Researcher: The target is molybdopterin oxidoreductase from Terrisporobacter, possibly a single domain of it: MKKIFTCIICPNGCEVEVELKNNIIDNIEGATCKKGKEYVIQEISNPQRNIATSVKVLNGDLDIVSVRLNKSISKSMIFDVMKEIKTLEVKAPVKIGDIIKSNILNLDVDVIATKNIDSI

The starting nanobody, numbered sequentially along its chain like the target, is: EVQLVESGGGLVQAGGSLRLFCAASGFIFRGAAMAWLRQAPGKRREWVALIGPNGITAYADSVKDRFTISRDNAKNTVSLQMNSLKPEDTAIYFCARIHGIDADLWGQGTQVTVSS

In silico complex, binder last:
């Protein structure tokens, strides 16, 4: 199976063709630099996603606050991270940029508030 | 504590086989990309094999078709089956956790020596 990627490491935007054979990366063509090849291997073997969701707020003028991760995580970790976030609560007031949870699941990733919530 | 511990190294004759193991602890293993790297005496550390959390693998050209990386998420282990070993495969082999394109956690290494 062949997949084509546009490398985003530099302004050139190289088109990189990757051949997969029995879940093995068999061939990589079109990369003009080492980092482009490494980027494509990452995108195939360990796709990354970011999460935006909400957390329960106690004593706030709203009952929930929007949050995001400060770094992407493996797609394979989405459900575990979402399950952990669902257990979180934060007391108002909440400020944009507040770390709601540091180093979630030992991933070196923080959950950060994206909205201000005033206390009642 | 987050750590990686390699085992299974040793002395083997050319043409022989070895299986390396890496035990991981302190993080959610099933979500991590893992790799084997090696460093021969007087040479720079080079990557050998990588396995993603989705099971997709990649190999250095020098080991392709001779080495097989695998993972056991129930036991939090990564393995490297090394067949048709050559003296050039002599090195310290390291297990690593990969974040992005870089290793962010290393084991202590295990010595593999292939005699001719």
């Amino acid at each position: 199976m062949k997949k084509i990627f546009t490398c985003i490491i530099c302004p050139n935007g190289c088109e990189v063709e990757v051949e997969l054979k029995n879940n093995i990366i068999d061939n990589i063509e079109g990369a003009t630099c080492k980092k482009g090849k490494e980027y494509v291997i990452q995108e195939i073997s360990n796709p990354q996603r970011n999460i935006a969701t909400s957390v329960k707020v106690l004593n706030g003028d709203l009952d929930i606050v929007s949050v995001r991760l400060n770094k992407s995580i493996s797609k394979s970790m989405i459900f575990d991270v979402m399950k952990e976030i669902k257990t979180l609560e934060v007391k108002a007031p909440v400020k944009i940029g507040d770390i709601i949870k540091s180093n979630i699941l030992n991933l070196d990733v923080d959950v950060i508030a994206t909205k201000n919530i005033d206390s009642i | 504590e987050v750590q990686l511990v390699e085992s299974g190294g040793g002395l083997v004759q050319a043409g022989g086989s070895l299986r390396l193991f890496c035990a991981a602890s302190g993080f959610i293993f099933r979500g991590a990309a893992m790799a084997w790297l090696r460093q021969a005496p007087g040479k720079r550390r080079e990557w050998v094999a990588l396995i993603g959390p989705n099971g997709i693998t990649a190999y250095a050209d020098s080991v392709k078709d001779r080495f097989t990386i695998s993972r056991d998420n129930a036991k939090n282990t990564v393995s490297l089956q090394m067949n048709s070993l050559k003296p050039e495969d002599t090195a310290i082999y390291f297990c690593a956790r990969i974040h992005g394109i870089d290793a962010d956690l290393w084991g202590q290494g295990t010595q593999v020596t292939v005699s001719s």

Modeller: All structures and changes in binding here are computed predictions, unconfirmed by measurement.

Researcher: The first step mutates the binder with Gly31→Ala/Thr57→Leu/Ile101→Leu. Gly31 hydrogen-bonds through its backbone to target Ser74, Thr57 pairs backbones with target Asn23 and Ile25, and Ile101 rests against target Glu38 and Tyr39. What happens?

Modeller: The combination is predicted to be harmless but no better, so the starting design stays. Ala31 meets target Met77, Leu57 keeps the pairing and adds target Ile24, and Leu101 also reaches target Ile9. Losses, including the bond to Ser74, may offset these gains.

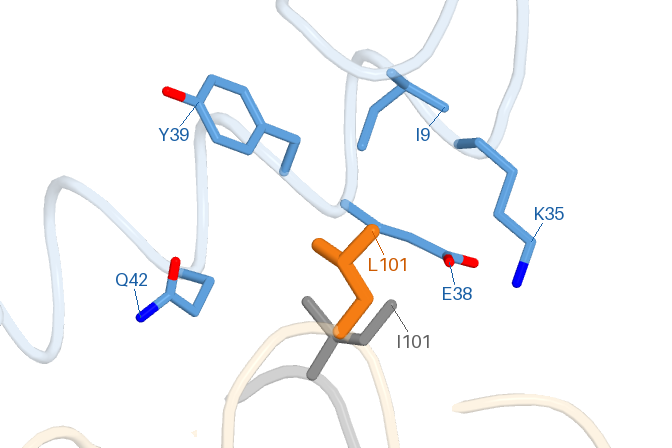
Ile101→Leu near target Ile9, Glu38 and Tyr39, with the old side chain gray, the new one orange and target residues blue. Only one of the repeated predictions is pictured each time, with dashes for its possible hydrogen bonds; a bond that most other predictions lack is treated as absent in the text.

Researcher: What about Gly52→Val/Gly55→Ile/Ile56→Val? The glycines graze target Ser45 and Asn23 respectively, while Ile56 nestles among target Asn23, Ile25, Ile44 and Ser45.

Modeller: This is predicted to be very harmful. No reliable bound structure emerges, so contacts cannot explain it. Crowding at the CDR2 glycines or weaker packing by the shorter Val56 could each contribute.

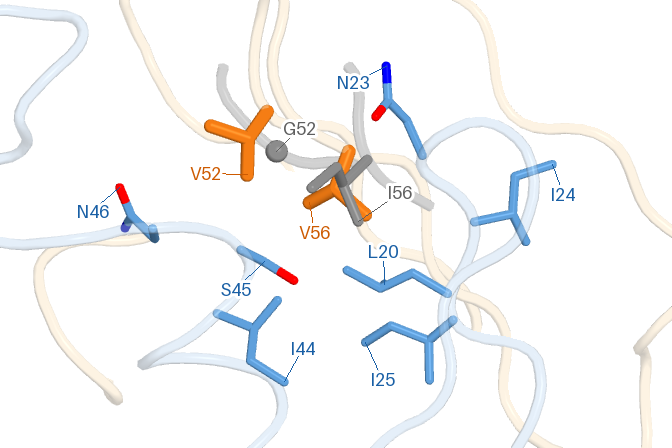
Ile56→Val and Gly52→Val beside target Asn23, Ile25, Ile44 and Ser45.

Researcher: In CDR1, Ile28 lies against target Met77 and Leu105. How does Ile28→Thr fare?

Modeller: It is predicted to be helpful and gives the best design so far. Thr28 touches target Met77 and Leu107, hydrogen-bonds to the backbone of target Leu105, and pairs backbones with target Asn106. Its hydroxyl probably supplies a bond that isoleucine cannot, while its methyl preserves some packing. Farther away, binder Arg97 gains a salt bridge to target Asp108.

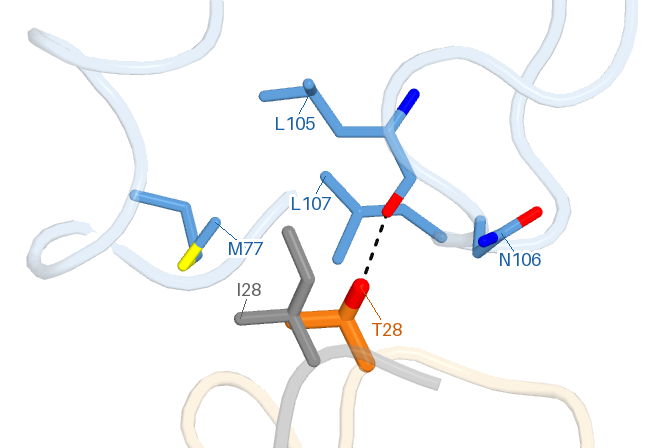
Ile28→Thr among target Met77, Leu105, Asn106 and Leu107.

Researcher: Thr28→Val/Ile56→Val/Arg97→Gly alters that threonine, the isoleucine against target Ile25 and Ile44, and the arginine paired with target Asp108. What follows?

Modeller: The prediction is strongly harmful, with no dependable placement of the binder. Valine lacks the hydroxyl and glycine the charge, which may matter, but neither effect can be separated from shortening Ile56.

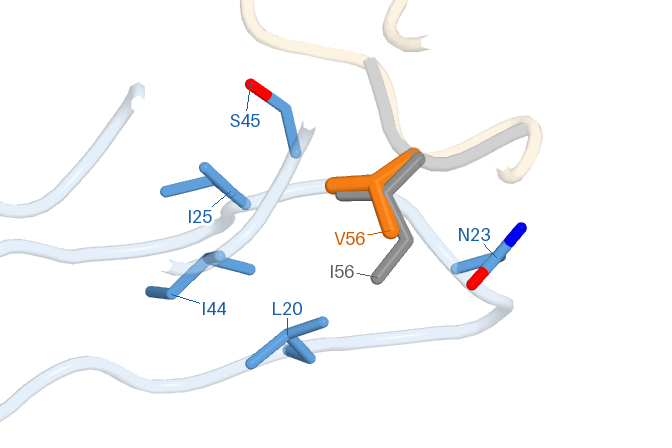
Ile56→Val near target Leu20, Ile25 and Ile44.

Researcher: And Ala32→Phe/Leu50→Lys/Gly100→Asn? Ala32 has no lasting contact, Leu50 brushes target Ile41 and Ser45, and Gly100 brushes target Gln42 and Gln48.

Modeller: Together they are predicted to be helpful, and all are carried forward. Phe32 settles against target Leu107, Asn100 hydrogen-bonds to Gln42 and through its backbone to Gln48, and Lys50 hardly engages. New hydrophobic packing and polar bonds are both plausible reasons, though no mutation can be credited alone.

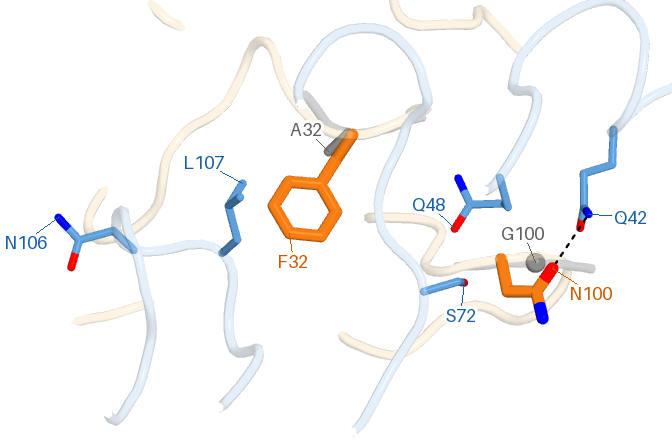
Gly100→Asn and Ala32→Phe with target Gln42, Gln48 and Leu107.

Researcher: In CDR3, Ile101 now touches target Glu38, and its backbone bonds to target Gln42. What does Ile101→Leu do by itself?

Modeller: It is predicted to be harmless, without a gain, and is not kept. Leu101 preserves those contacts and leans on Gln42, while binder Asn100 loses its bond to target Gln48. Either isomer seems to fit.

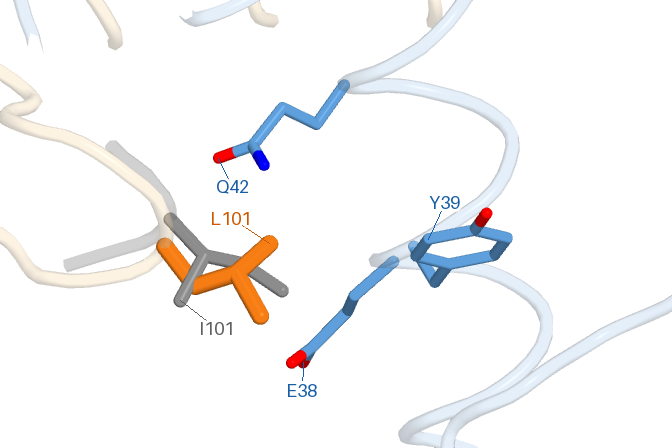
Ile101→Leu beside target Glu38, Tyr39 and Gln42.

Researcher: Next is Phe27→Pro/Phe32→Leu/Gly52→Tyr. Phe27 skims target Asn106, Phe32 sits against target Leu107, and Gly52 skims target Ser45. How does it compare?

Modeller: This step is predicted to be very harmful. Pro27 meets target Asp108 and Tyr52 meets target Ile41 and Ser45, but binder residues 28 and 32 both leave Leu107. Thr28 also loses its bond to target Leu105, and binder Arg97 approaches the like-charged target Lys71. Disturbed CDR1 contacts may outweigh the added packing.

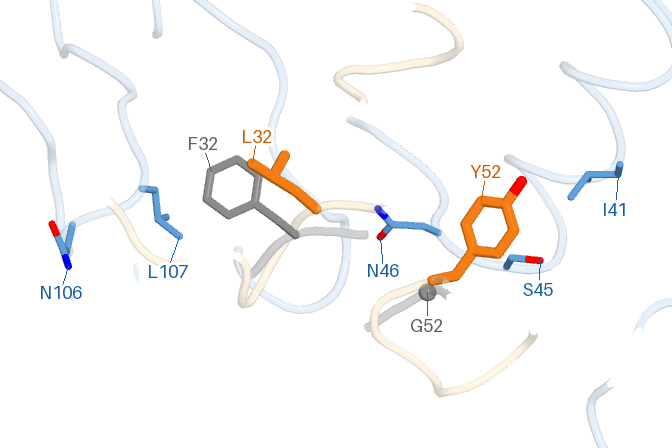
Gly52→Tyr and Phe32→Leu with target Ile41, Ser45 and Leu107.

Researcher: Binder His99 lies against target Lys71 and bonds to the backbone of target Ser72. What of His99→Ser?

Modeller: The prediction is harmless, with binding about level, so His99 stays. Ser99 only grazes target Asn46 and Gln48, and binder Asn100 loses its hold on Gln48. The contacts do not explain why these losses cost so little.

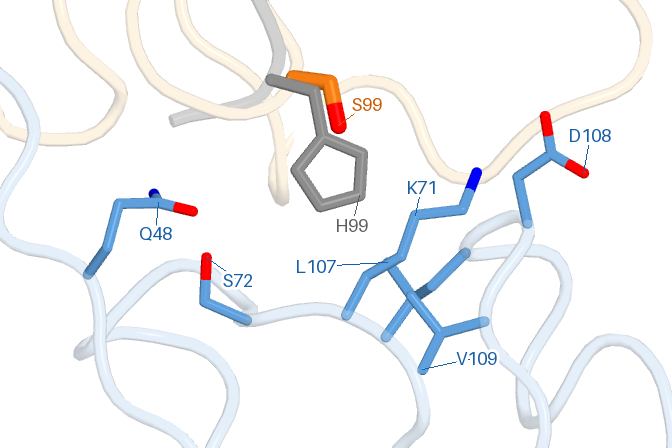
His99→Ser near target Gln48, Lys71 and Ser72.

Researcher: Consider Pro53→Gln/Ile56→His/Tyr59→Val in CDR2. Pro53 touches target Asn46, Ile56 contacts a target patch including Leu20, Ile25 and Ile44, and Tyr59 covers target Ile24.

Modeller: These are predicted to be severely harmful together. Gln53 gains hydrogen bonds to target Ser45, Asn46 and Ser74, but His56 loses Leu20 and Ile25, and Val59 has no stable contact. The new bonds probably cannot repay the lost hydrophobic packing.

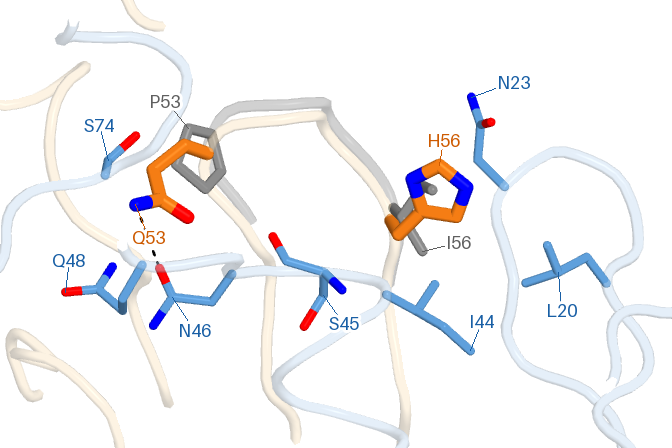
Ile56→His and Pro53→Gln with target Leu20, Ile44, Asn46 and Ser74.

Researcher: Binder Ala33 rests on target Asn46. What comes of Ala33→Phe?

Modeller: It is predicted to be harmful. The ring spreads across target Ile41, Gln42, Ser45 and Asn46, while binder Asn100 loses its bonds to target Gln42 and Gln48. Bulk here may disrupt the neighbouring polar contacts.

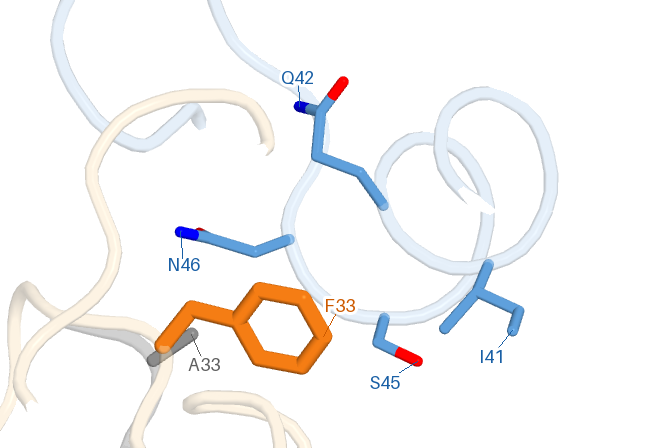
Ala33→Phe beside target Ile41, Gln42, Ser45 and Asn46.

Researcher: Binder Asn54 bonds to the backbone of target Ile44 and touches target Ser45. How about Asn54→Gln?

Modeller: This one is predicted to be harmless but offers no advantage, so it is left out. The longer side chain exchanges those contacts for packing against target Ser76, apparently an even trade.

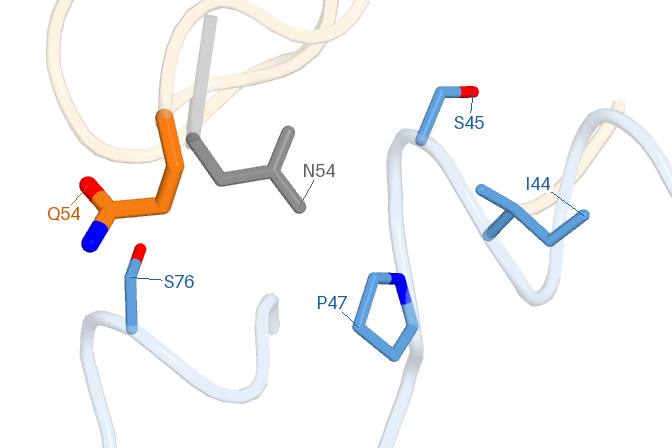
Asn54→Gln near target Ile44, Ser45 and Ser76.

Researcher: What about Gly31→Ala/Pro53→Asn/Thr57→Ile? Gly31 now only brushes target Ser74, Met77 and Leu107, Pro53 touches target Asn46, and Thr57 pairs backbones with target Asn23 and Ile25.

Modeller: The step is predicted to be helpful, and all three join the best design so far. Ala31 meets Met77, and Ile57 keeps the pairing while adding target Ile24. Asn53 pairs backbones with target Ser45 and hydrogen-bonds to target Asn46, Ser74 and Ser76. Similar mutations at 31 and 57 brought no net gain in the first step, which suggests that Asn53's polar network matters, though it is not isolated.

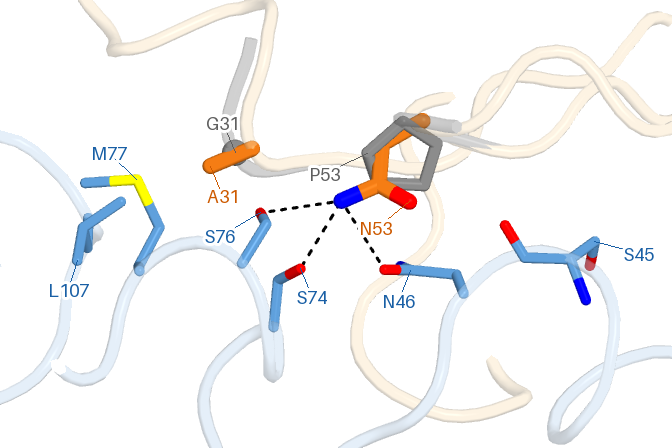
Pro53→Asn and Gly31→Ala with target Asn46, Ser74, Ser76 and Met77.

Researcher: Binder Gly55 scarcely reaches target Asn23. What does Gly55→Asp change?

Modeller: Very little: it is predicted to be harmless and is not adopted. Asp55 is just as loosely engaged with Asn23, probably because it lies at the edge of the interface.

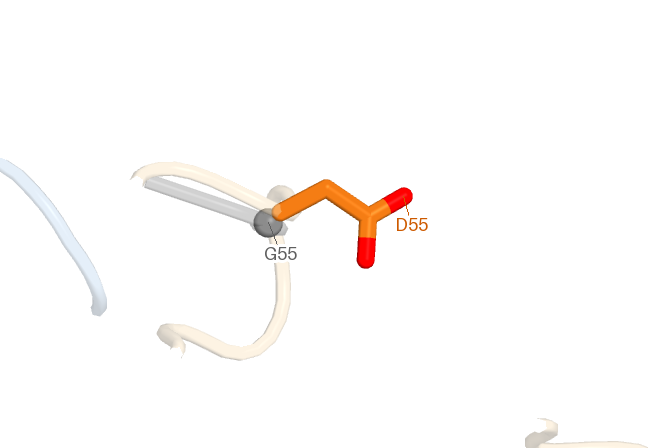
Gly55→Asp, with no target residue near enough to be drawn.

Researcher: With binder Ala33 still resting on target Asn46, how does Ala33→Thr fare?

Modeller: Threonine is predicted to be helpful and is carried forward. It hydrogen-bonds to target Gln42 and Asn46, so a compact hydroxyl-bearing side chain seems to suit these amides. Elsewhere, binder Asp102 gains a salt bridge to target Lys35, although it also nears the negative target Glu38.

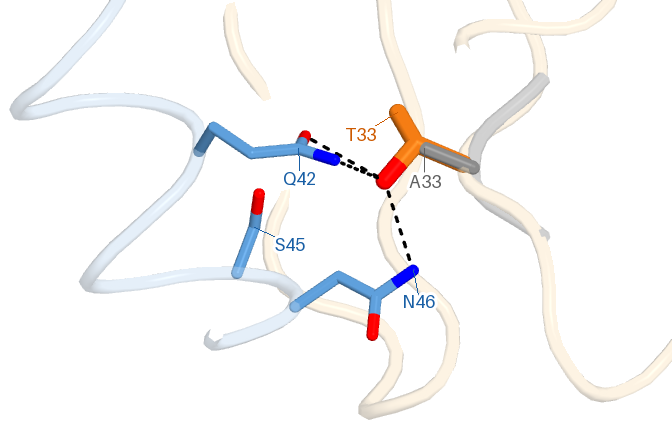
Ala33→Thr beside target Gln42, Ser45 and Asn46.

Researcher: Thr33→His then replaces the residue bonded to target Gln42 and Asn46. What is the result?

Modeller: The swap is predicted to be harmful. His33 still bonds to Gln42 and presses against target Ile41 and Ser45, but loses Asn46. As with phenylalanine, a ring appears too large here, even a polar one.

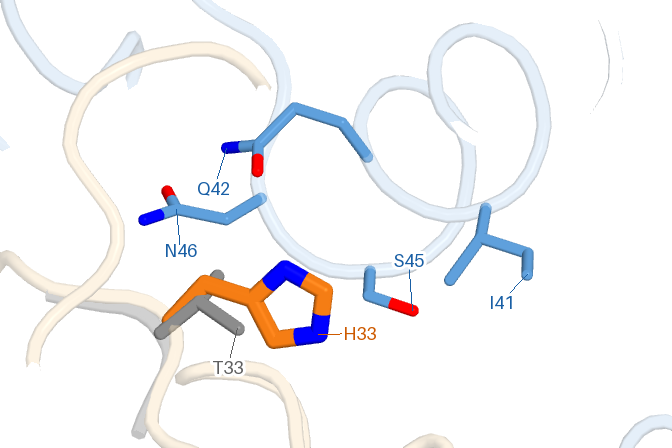
Thr33→His with target Ile41, Gln42, Ser45 and Asn46.

Researcher: Binder Asp102 pairs with target Lys35 and sits close to target Glu38. And Asp102→Glu?

Modeller: It is predicted to be harmless, with no real change, so aspartate stays. Glu102 keeps the salt bridge and avoids Glu38, suggesting that the repulsion costs little.

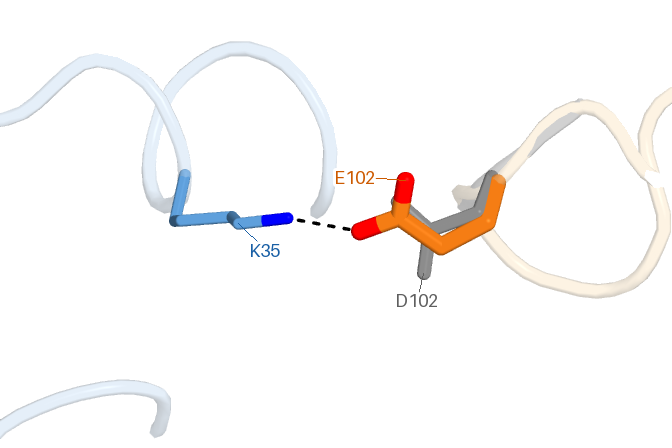
Asp102→Glu beside target Lys35.

Researcher: What of Ile98→Leu/Ile101→Leu/Asp102→Arg? Ile98 grazes target Gln42, Ile101 leans on it, and Asp102 bridges to target Lys35.

Modeller: The set is predicted to be harmless but no improvement, and is not kept. Leu98 and Arg102 make no lasting contact, while Leu101 touches target Glu38 and Gln42 and bonds to the latter through its backbone. The salt bridge may be dispensable, or other contacts may compensate.

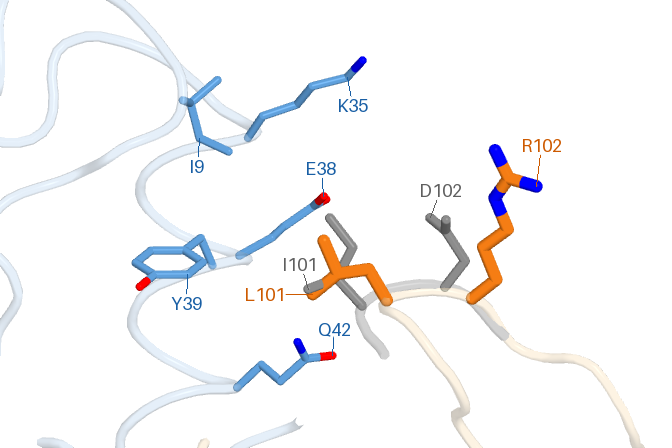
Ile101→Leu and Asp102→Arg near target Lys35, Glu38 and Gln42.

Researcher: Binder Asn100 now bonds to target Gln42 through its backbone. How does Asn100→Tyr compare?

Modeller: Tyrosine is predicted to be harmless and about equal, so Asn100 remains. Tyr100 retains the bond and adds packing against target Gln48. A backbone contact needs no particular side chain, which may explain the tolerance.

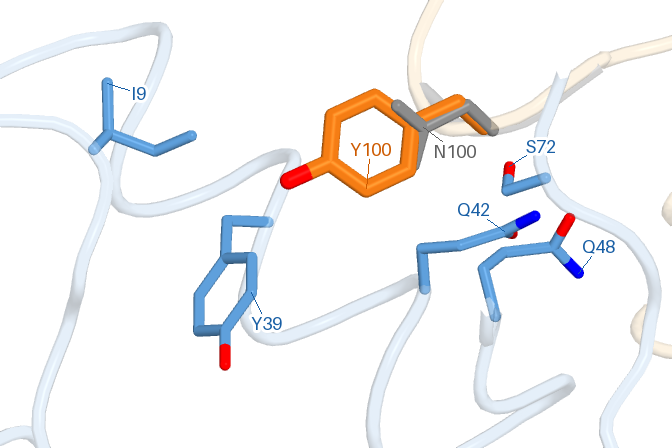
Asn100→Tyr near target Tyr39, Gln42 and Gln48.

Researcher: And Ala31→Trp/Phe32→Gly/Ile57→Leu? Ala31 touches target Met77 and bonds through its backbone to target Asn46, Phe32 covers target Leu107, and Ile57 pairs backbones with target Asn23 and Ile25.

Modeller: This is predicted to be very harmful. Trp31 and Leu57 keep those contacts and add target Ser76 and Ile24 respectively, but Gly32 gives up Leu107. Binder Asn53 loses its bond to Ser76, and binder Lys64 its salt bridge to target Asp26. Removing the ring at 32 and crowding at 31 are both possible causes.

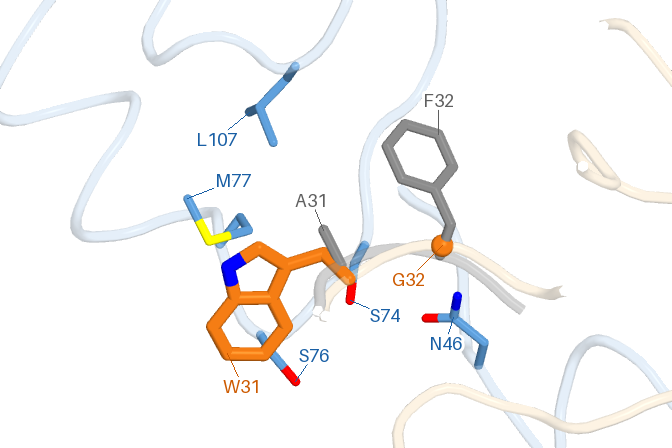
Ala31→Trp and Phe32→Gly with target Asn46, Ser76, Met77 and Leu107.

Researcher: Which design is best overall?

Modeller: The one carrying Ile28→Thr/Gly31→Ala/Ala32→Phe/Ala33→Thr/Leu50→Lys/Pro53→Asn/Thr57→Ile/Gly100→Asn. It is predicted to bind far better than the start, with a confidently modelled interface. Its sequence is: EVQLVESGGGLVQAGGSLRLFCAASGFTFRAFTMAWLRQAPGKRREWVAKIGNNGIIAYADSVKDRFTISRDNAKNTVSLQMNSLKPEDTAIYFCARIHNIDADLWGQGTQVTVSS

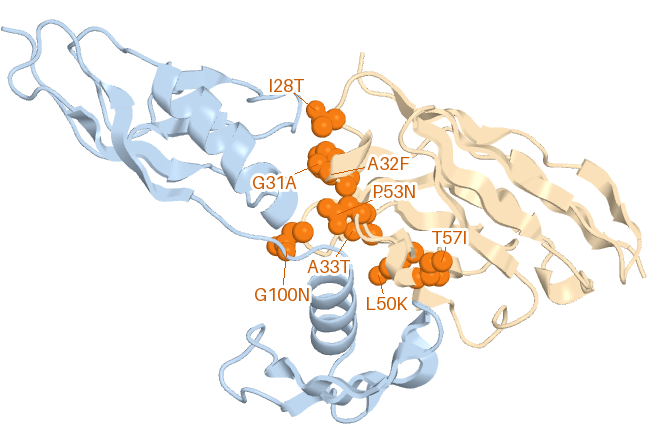
The whole final complex, with the target pale blue, the binder pale orange and side chains that differ from the start as orange spheres.

Researcher: What does this target want from a binder?

Modeller: The predictions favor compact polar side chains where the target offers hydrogen bonds. The clearest cases, each isolated by a single mutation, are binder Thr28 against the backbone of target Leu105 and binder Thr33 against target Gln42 and Asn46. Binder Asn53, among target Asn46, Ser74 and Ser76, fits the same pattern.

They also favor hydrophobic cover, though that evidence comes from combined mutations: Phe32 on target Leu107, Ala31 on target Met77, Ile56 among target Leu20, Ile25 and Ile44, and Tyr59 on target Ile24. The backbone pairing at binder position 57 and the salt bridge from Arg97 to target Asp108 look worth preserving, while binder positions 54, 55 and 99 to 102 tolerate some variation.

The predictions disfavor rings at binder position 33, and combinations that enlarge Gly52, replace Ile56 or shrink Phe32. Extra bulk appears to be a poor trade whenever it displaces existing hydrogen bonds or packing.